# Fitting a nanobody to a surface of valines and charges

How can one binder suit both oily and charged side chains when they sit side by side? Covering a nonpolar patch is usually favorable, but covering a neighboring charge strips away its water, a cost that a polar partner must repay. This site, on a carboxypeptidase regulatory-like domain-containing protein from a Gammaproteobacteria bacterium, poses that problem across its strands and nearby loops.

Target sequence: MFKRFLLIISLISIPSYAQELTSDITGTVSNTAGNNVSNARVVLTYEPTNSETVRVTGANGRFSFGGLKPGGPYTVSVSSADFNSEEVSNVNLVVGDTTRLNFILGSIDEVLLLLREQNV

Starting nanobody, the initial parent sequence: QVQLVQSGGGLVQAGGSLRLSCAASVRVDSLRAIGWYRQAPGKQRELVADIFRGVGAVYADSGKGRFTISRDNAKNTVYLQMNRLKPEDTAVYYCHAEPSGSRGNNAWGQGTQVTVSS

A model of the two together, with the target as the first chain:
């Protein structure tokens, strides 16, 4: 009974980062020629509640959904007047993470042209 | 199948206004989406404005702040009010509708020419 051991715990000051409680989805819409598809409608559906959120792509073909509830499942669908629709379902989001979805849309006219060439 | 009949359009000076109308053969409040696309010469058809069920009005950047989409459920009609028109707004405008529950039965109106002179 005569040893007092003073343990000095060196507290390393680690910067505190705000914990993200949400998730994001971002991505692009392009056509088979590699051009950006502007003014495409992107619909995000949270399937458990059937809640829908809508974005419209700008000139760069990009879209973004921020502040999303983690988990899912989510469905992302893209439609445009002159291109075939595309959809990705069963998307599950990880808290604090960004999910990237890149869509390539086929032209409706391209499909018709290919069908003509095959039937000659 | 949903039938869409458009009215309105025409020639207007830059800075002027036009109102487009689209009458649907079904209740417009039963549709998943109803709105307008446009196609300028040599360009792809693009979304202008949409009323999406559960969300409300959605606008493309080109008309944002100048265009207003609205609906009259009693008349099964949607309107596009276009203000401060620019020569760049010259296009054929198409009404478009998506029925509830199925995306395969989209409907298009006949198109109406909007011409904005400088």

All structures here are models, and every outcome is a computed prediction rather than a measured affinity. Numbering is sequential along each chain, with no antibody scheme, and every change is in the nanobody.

At the start, the nanobody's Phe52, in the binding loop CDR2, rests on the target's Arg41, Val43, Glu52 and Val54. Its Asp50 (CDR2) and Glu98 (CDR3) form salt bridges with target Arg41, while Arg32 (CDR1) pairs with target Glu52 and Arg103 (CDR3) with target Glu87. Framework residues meet the target's loop around Ala81.

## What do Phe52→Arg, Val58→Ile and Tyr59→Lys do?

They give a predicted loss, and the model cannot place the mutant reliably. In the parent's CDR2, Phe52 and Val58 both lie on target Val54, while Tyr59 grazes target Val56. Arginine at 52 would bring positive charge near target Arg41, which may be unfavorable, though the changes cannot be judged separately.

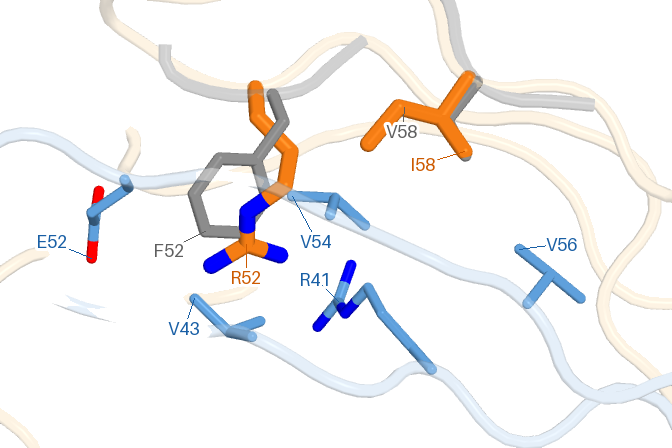
Phe52→Arg and Val58→Ile on the parent's pose near target Arg41, Val54 and Val56, with old side chains gray, new ones orange and target residues blue. These views use one predicted model apiece and draw its polar contacts as dashes; the text goes by what most predictions agree on, which may be fewer bonds.

## How does a mutant with Arg32→Asp, Phe52→Pro and Arg103→Lys fare?

It is a poorer predicted binder, with no dependable docking position. Lysine keeps the charge at 103, but aspartate turns the partner of target Glu52 into a like charge. Proline also removes the aromatic ring and constrains CDR2's backbone.

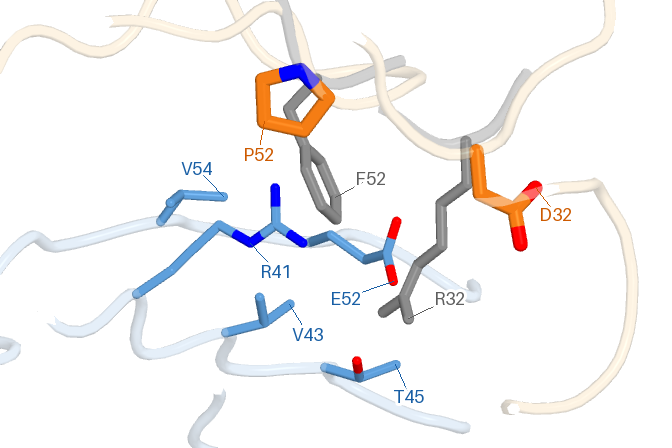
Phe52→Pro and Arg32→Asp on the parent's pose near target Arg41, Val43 and Glu52.

## What follows from Arg32→Gln, Val58→Gly and Glu98→Leu?

A loss is predicted, and the binding geometry becomes uncertain. Glutamine and leucine cannot make the parent's salt bridges to target Glu52 and Arg41, and glycine has no side chain to lay on target Val54. Any of these could contribute.

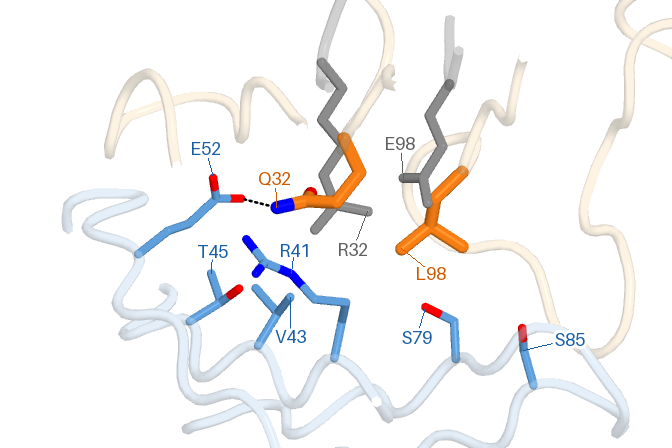
Arg32→Gln and Glu98→Leu near target Arg41 and Glu52.

## What about Phe52→Ala, Val55→Asn and Glu98→Phe?

This combination is predicted to be deleterious, leaving no trustworthy model of the complex. The nanobody's Phe52 and Val55 both cover target Val54, so smaller or more polar replacements probably expose it. Phenylalanine at 98 also takes an acid away from target Arg41.

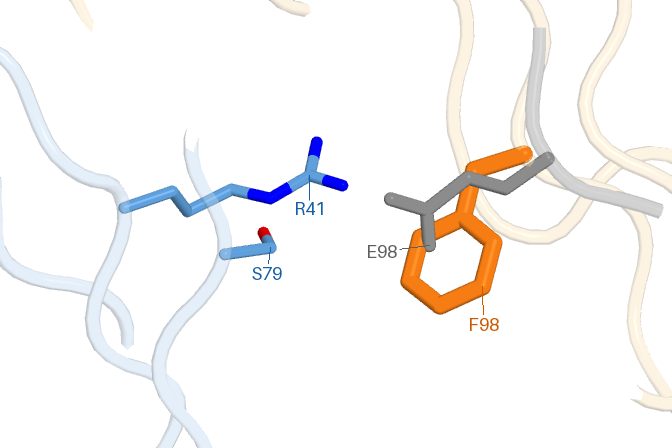
Glu98→Phe on the parent's pose near target Arg41 and Ser79.

## How do Arg32→Tyr, Glu98→Asp and Arg103→Phe compare with the parent?

Together they are predicted to be harmful. Aromatic rings replace the arginines paired with target Glu52 and Glu87, and the acid facing target Arg41 shortens. With the mutant's placement unresolved, nothing shows whether the rings find contacts of their own.

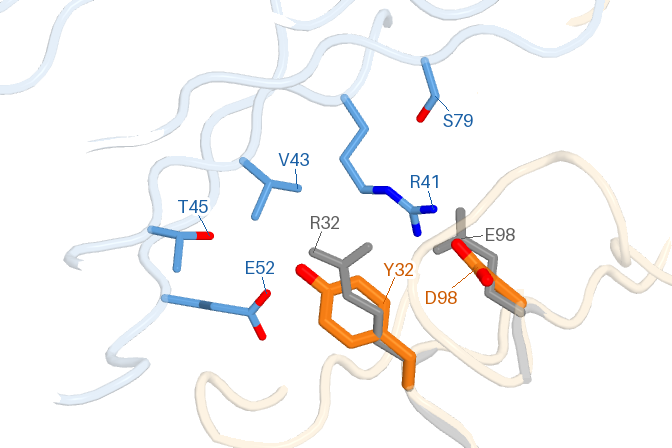
Arg32→Tyr and Glu98→Asp on the parent's pose near target Arg41 and Glu52.

## What happens with Glu98→Asp, Ser100→Thr and Arg103→Leu?

These CDR3 changes bring a predicted loss and no settled pose. Leucine cannot pair with target Glu87 as Arg103 does, while aspartate keeps the charge facing target Arg41 with less reach. Ser100 has no persistent target contact, so its part is unclear.

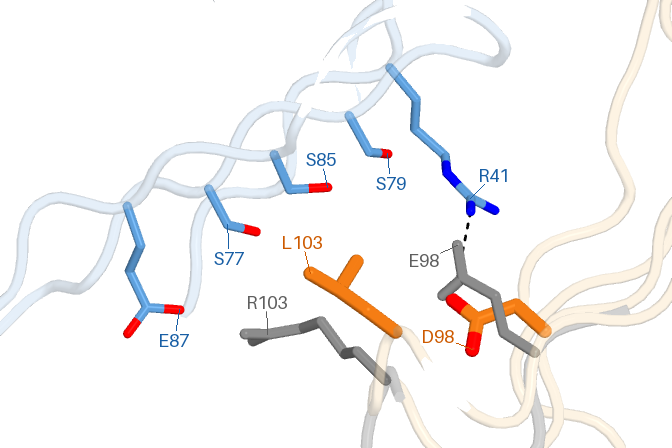
Arg103→Leu and Glu98→Asp near target Arg41, Ser85 and Glu87.

## What is the effect of Phe52→Val, His96→Tyr and Glu98→Thr?

The mutant is a poorer predicted binder, and its orientation is unreliable. All the changes surround target Arg41, which Phe52 lies against, His96 brushes and Glu98 pairs with. Losing both ring and acid may leave that arginine poorly accommodated.

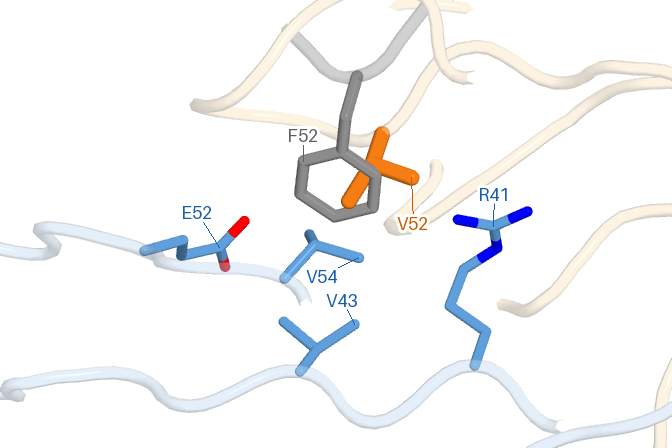
Phe52→Val near target Arg41, Val43, Glu52 and Val54.

## Where do Phe52→Ile, Tyr59→Val and Arg103→Asn lead?

They lead to a predicted loss, without a credible docked structure. Isoleucine is nonpolar but lacks phenylalanine's flat face, so shape may matter at 52. However, the mutant also gives up the charge paired with target Glu87 and the ring near target Val56.

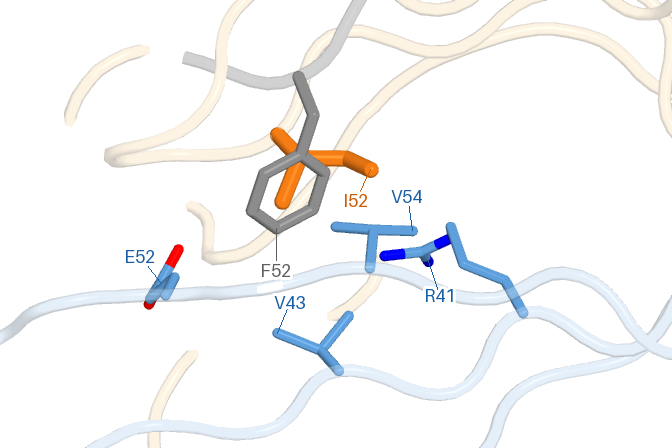
Phe52→Ile near target Arg41, Val43 and Val54.

## What comes of Ala33→Ser, Tyr59→Leu and Glu98→Asp?

The set is predicted to be deleterious, and the model finds no firm placement. Ala33, in CDR1, only skims target Arg41, as Tyr59 does target Val56, and position 98 stays acidic. The contacts offer little explanation.

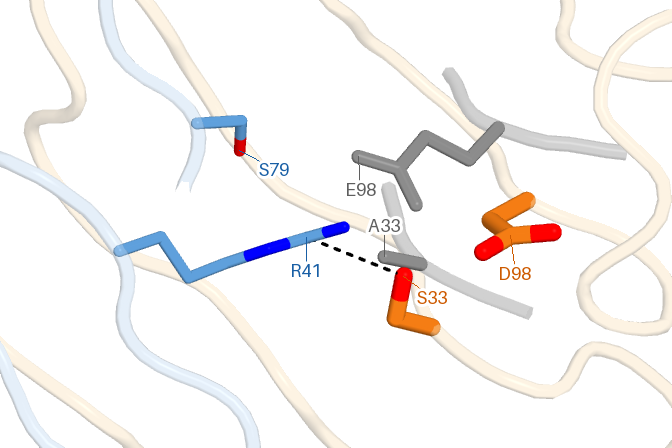
Glu98→Asp and Ala33→Ser near target Arg41 and Ser79.

## How does CDR2 respond to Phe52→Trp, Arg53→Lys and Val58→Tyr?

The outcome is a predicted loss, with docking left in doubt. Lysine preserves the charge of Arg53, which is only marginally in contact with target Glu52. The other changes both add bulk over target Val54 and might crowd it.

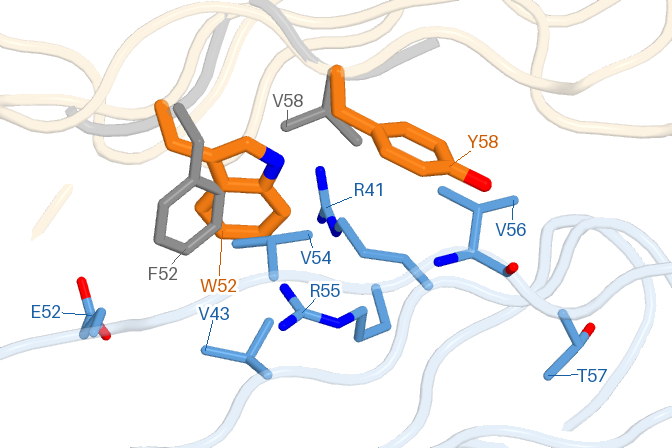
Phe52→Trp and Val58→Tyr on the parent's pose near target Val43, Val54 and Val56.

## What do Arg32→His, Pro99→Leu and Asn105→Asp bring?

They are predicted to be harmful and yield no reliable complex. Histidine, mostly uncharged at neutral pH, is unlikely to keep the salt bridge to target Glu52. Pro99 and Asn105, in CDR3, have no lasting target contacts, so their influence may be indirect.

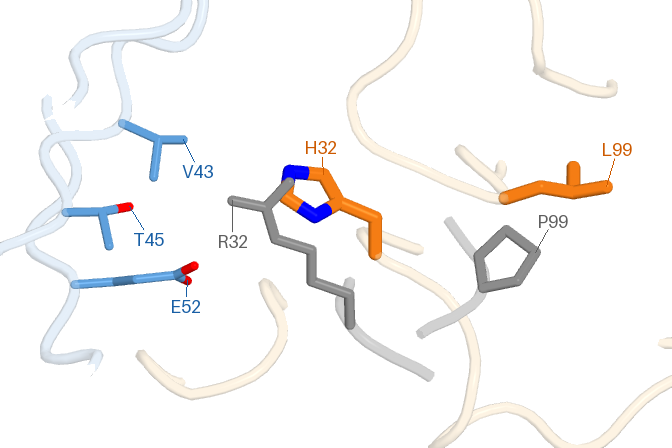
Arg32→His and Pro99→Leu near target Val43, Thr45 and Glu52.

## What if Arg32→His is combined with Glu98→Asp and Arg103→Leu?

The result is a poorer predicted binder whose position is uncertain. The arginines paired with target Glu52 and Glu87 both go, and the acid at target Arg41 shortens, perhaps with nothing to compensate. The starting sequence is still the parent.

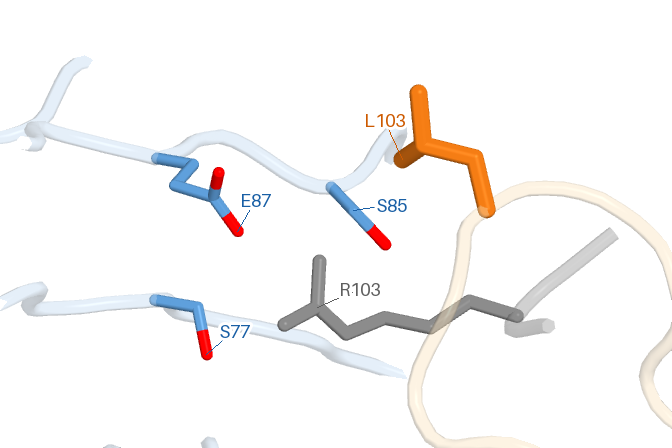
Arg103→Leu on the parent's pose near target Ser77, Ser85 and Glu87.

## What do Gly54→Lys, Gly101→Arg and Arg103→Phe do?

They give a large predicted gain, and this mutant becomes the parent sequence. Neither glycine held a contact. Now the nanobody's Arg101 forms a salt bridge with target Glu47, and its Lys54 lightly touches target Asn50. Phe103 trades the pairing with target Glu87 for packing against target Ser79 and Ser85, whose small side chains plausibly leave room for a ring.

Elsewhere, the nanobody's Phe52 leaves target Glu52, and its Arg32 comes close to the like charge of target Arg41. Since Phe103 also appeared in an earlier predicted loss, the credit belongs to the combination.

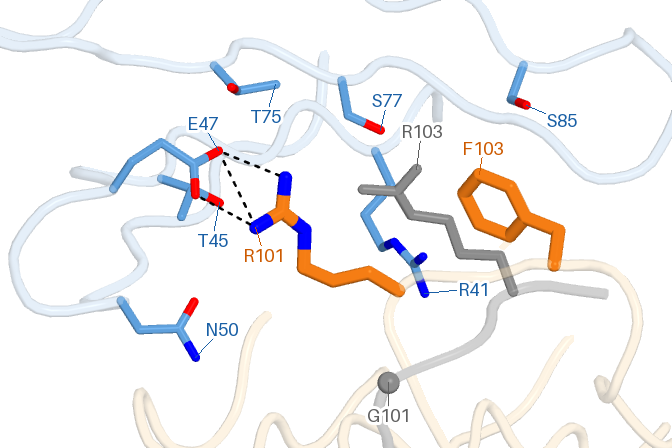
Gly101→Arg and Arg103→Phe near target Glu47, Ser77 and Ser85, with the previous binder overlaid on the mutant's pose.

## How does this parent take Arg32→Tyr, Glu98→Asp and Asn105→Asp?

The predicted loss is large. Tyr32 replaces the salt bridge to target Glu52 with a hydrogen bond and packing, Asp98 still pairs with target Arg41, and Asp105 makes no stable contact. The nanobody's Leu47 gains packing on target Asn39, while its Arg101 switches from target Glu47 to Glu52. That switch may signal a shifted CDR3, but its cause is not isolated.

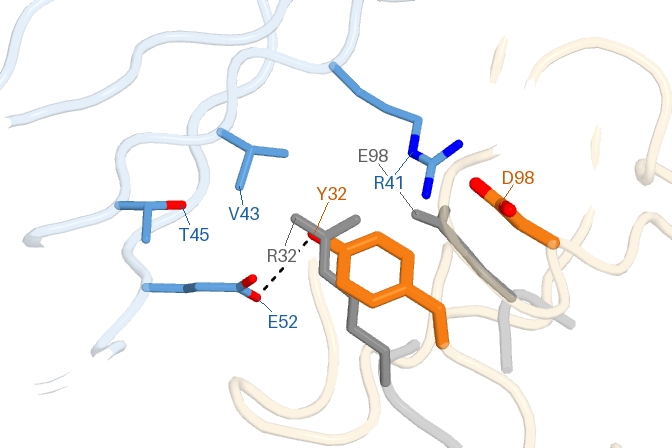
Arg32→Tyr and Glu98→Asp near target Arg41, Val43 and Glu52.

## What about Phe52→Tyr, Tyr59→Gly and Gly101's replacement changing again, Arg101→Val?

This mutant is a far poorer predicted binder and cannot be placed with confidence. Valine cannot pair with target Glu47. Tyrosine at 52 adds a hydroxyl near target Val43 and Val54, and glycine at 59, where contact was slight, may loosen CDR2.

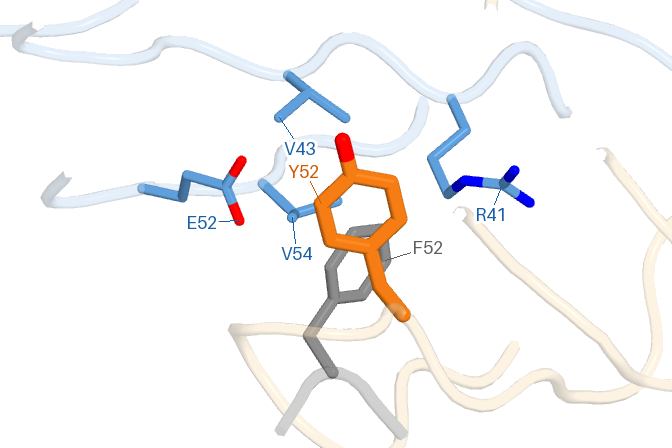
Phe52→Tyr near target Arg41, Val43 and Val54.

## What results from Arg32→Tyr, Tyr59→Gly and Arg101→Phe?

They are predicted to be strongly deleterious, with no convincing pose. Tyrosine removes the like charge near target Arg41, but the arginines paired with target Glu52 and Glu47 are both gone. The result fits a need for Arg101, although Tyr59→Gly accompanies its removal here too.

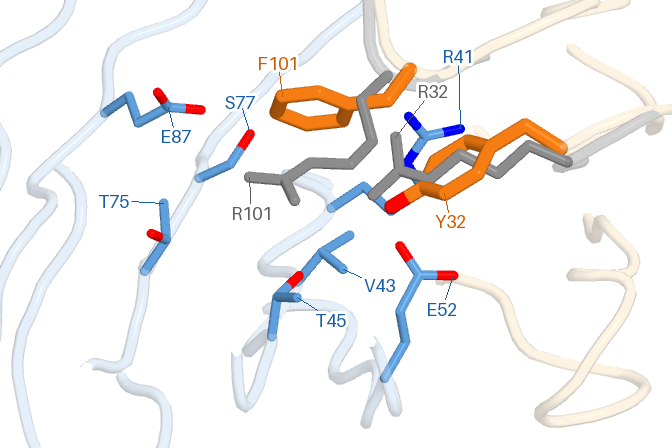
Arg101→Phe and Arg32→Tyr on the parent's pose near target Arg41, Thr45 and Glu52.

## How do Val58→Ser, Glu98→Gly and Phe103→Trp fare?

A large loss is predicted, and no clear binding mode emerges. Serine offers less nonpolar cover for target Val54 and Val56, and glycine removes an acid from target Arg41. Tryptophan may also be too bulky where Phe103 meets target Ser79 and Ser85.

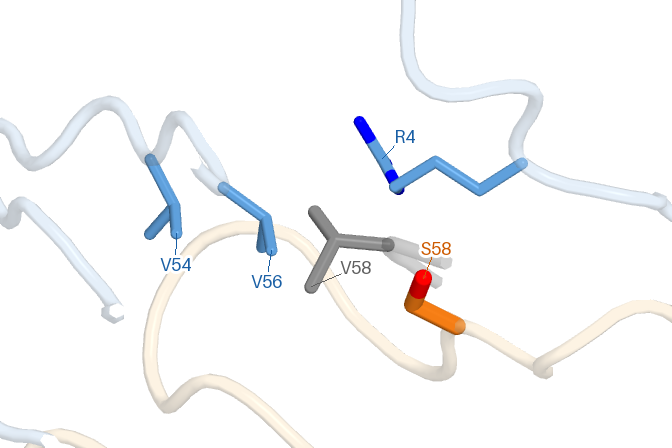
Val58→Ser near target Val54 and Val56.

## What happens with Arg32→Tyr, Glu98→Asp and Pro99→Leu?

They are predicted to be beneficial, and all are kept. Tyr32 hydrogen-bonds to target Glu52 and packs against it, without arginine's like charge near target Arg41. Asp98 retains the salt bridge to that arginine, which the nanobody's Leu47 now touches. Arg101 stays with target Glu47 and adds packing on target Thr45, while Phe103 extends to target Ser77.

On the same parent, Tyr32 and Asp98 gave a large predicted loss alongside Asn105→Asp. The difference therefore lies in having Leu99, avoiding Asp105, or both. Neither holds a target contact, which suggests an effect on CDR3's shape.

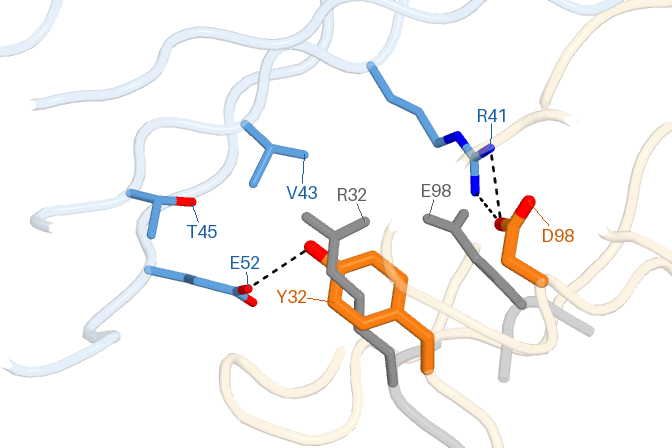
Arg32→Tyr and Glu98→Asp near target Arg41, Thr45 and Glu52.

## Which design comes out best?

The best carries Arg32→Tyr, Gly54→Lys, Glu98→Asp, Pro99→Leu, Gly101→Arg and Arg103→Phe. It is a far better predicted binder than the start, with a confidently modelled interface.

Final nanobody: QVQLVQSGGGLVQAGGSLRLSCAASVRVDSLYAIGWYRQAPGKQRELVADIFRKVGAVYADSGKGRFTISRDNAKNTVYLQMNRLKPEDTAVYYCHADLSRSFGNNAWGQGTQVTVSS

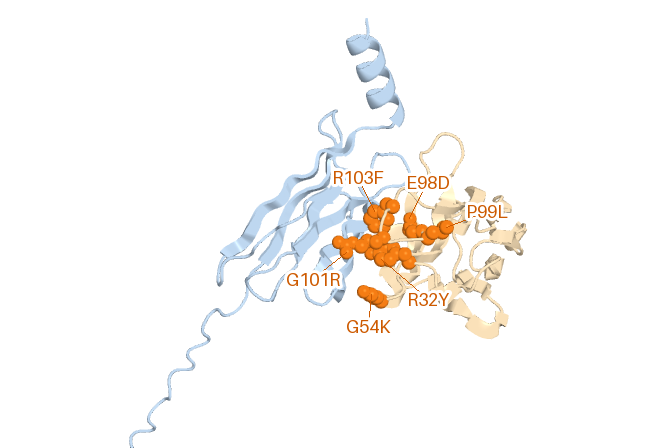
The final complex, with the target pale blue, the nanobody pale orange and side chains that differ from the start as orange spheres.

## What does this target want from a binder?

The predictions favor surrounding target Arg41 with acids at nanobody positions 50 and 98, a hydrogen bond from Tyr37, and packing from Leu47, Phe52 and Phe103. They favor nonpolar cover for the target's valines, from Phe52, Val55 and Val58, and a phenylalanine at 103 that reaches across target Val43, Ser77, Val78, Ser79 and Ser85.

Around this core, the favored design pairs Arg101 with target Glu47 and uses hydrogen bonds from Tyr32 to target Glu52 and from Lys54 to the backbone of target Asn50. In the framework, its Arg45 holds target Ala81 and Asp82, and its Glu46 meets target Asn39.

The predictions disfavor mutants that replace Phe52, Val58, Tyr59 or Arg101, remove the acid at 98, or add one at 105. These changes always came with others, so each warning is tentative. Tyr32, Asp98, Leu99 and Phe103 all appear in predicted losses as well as in the best design, so they are favored only in combination.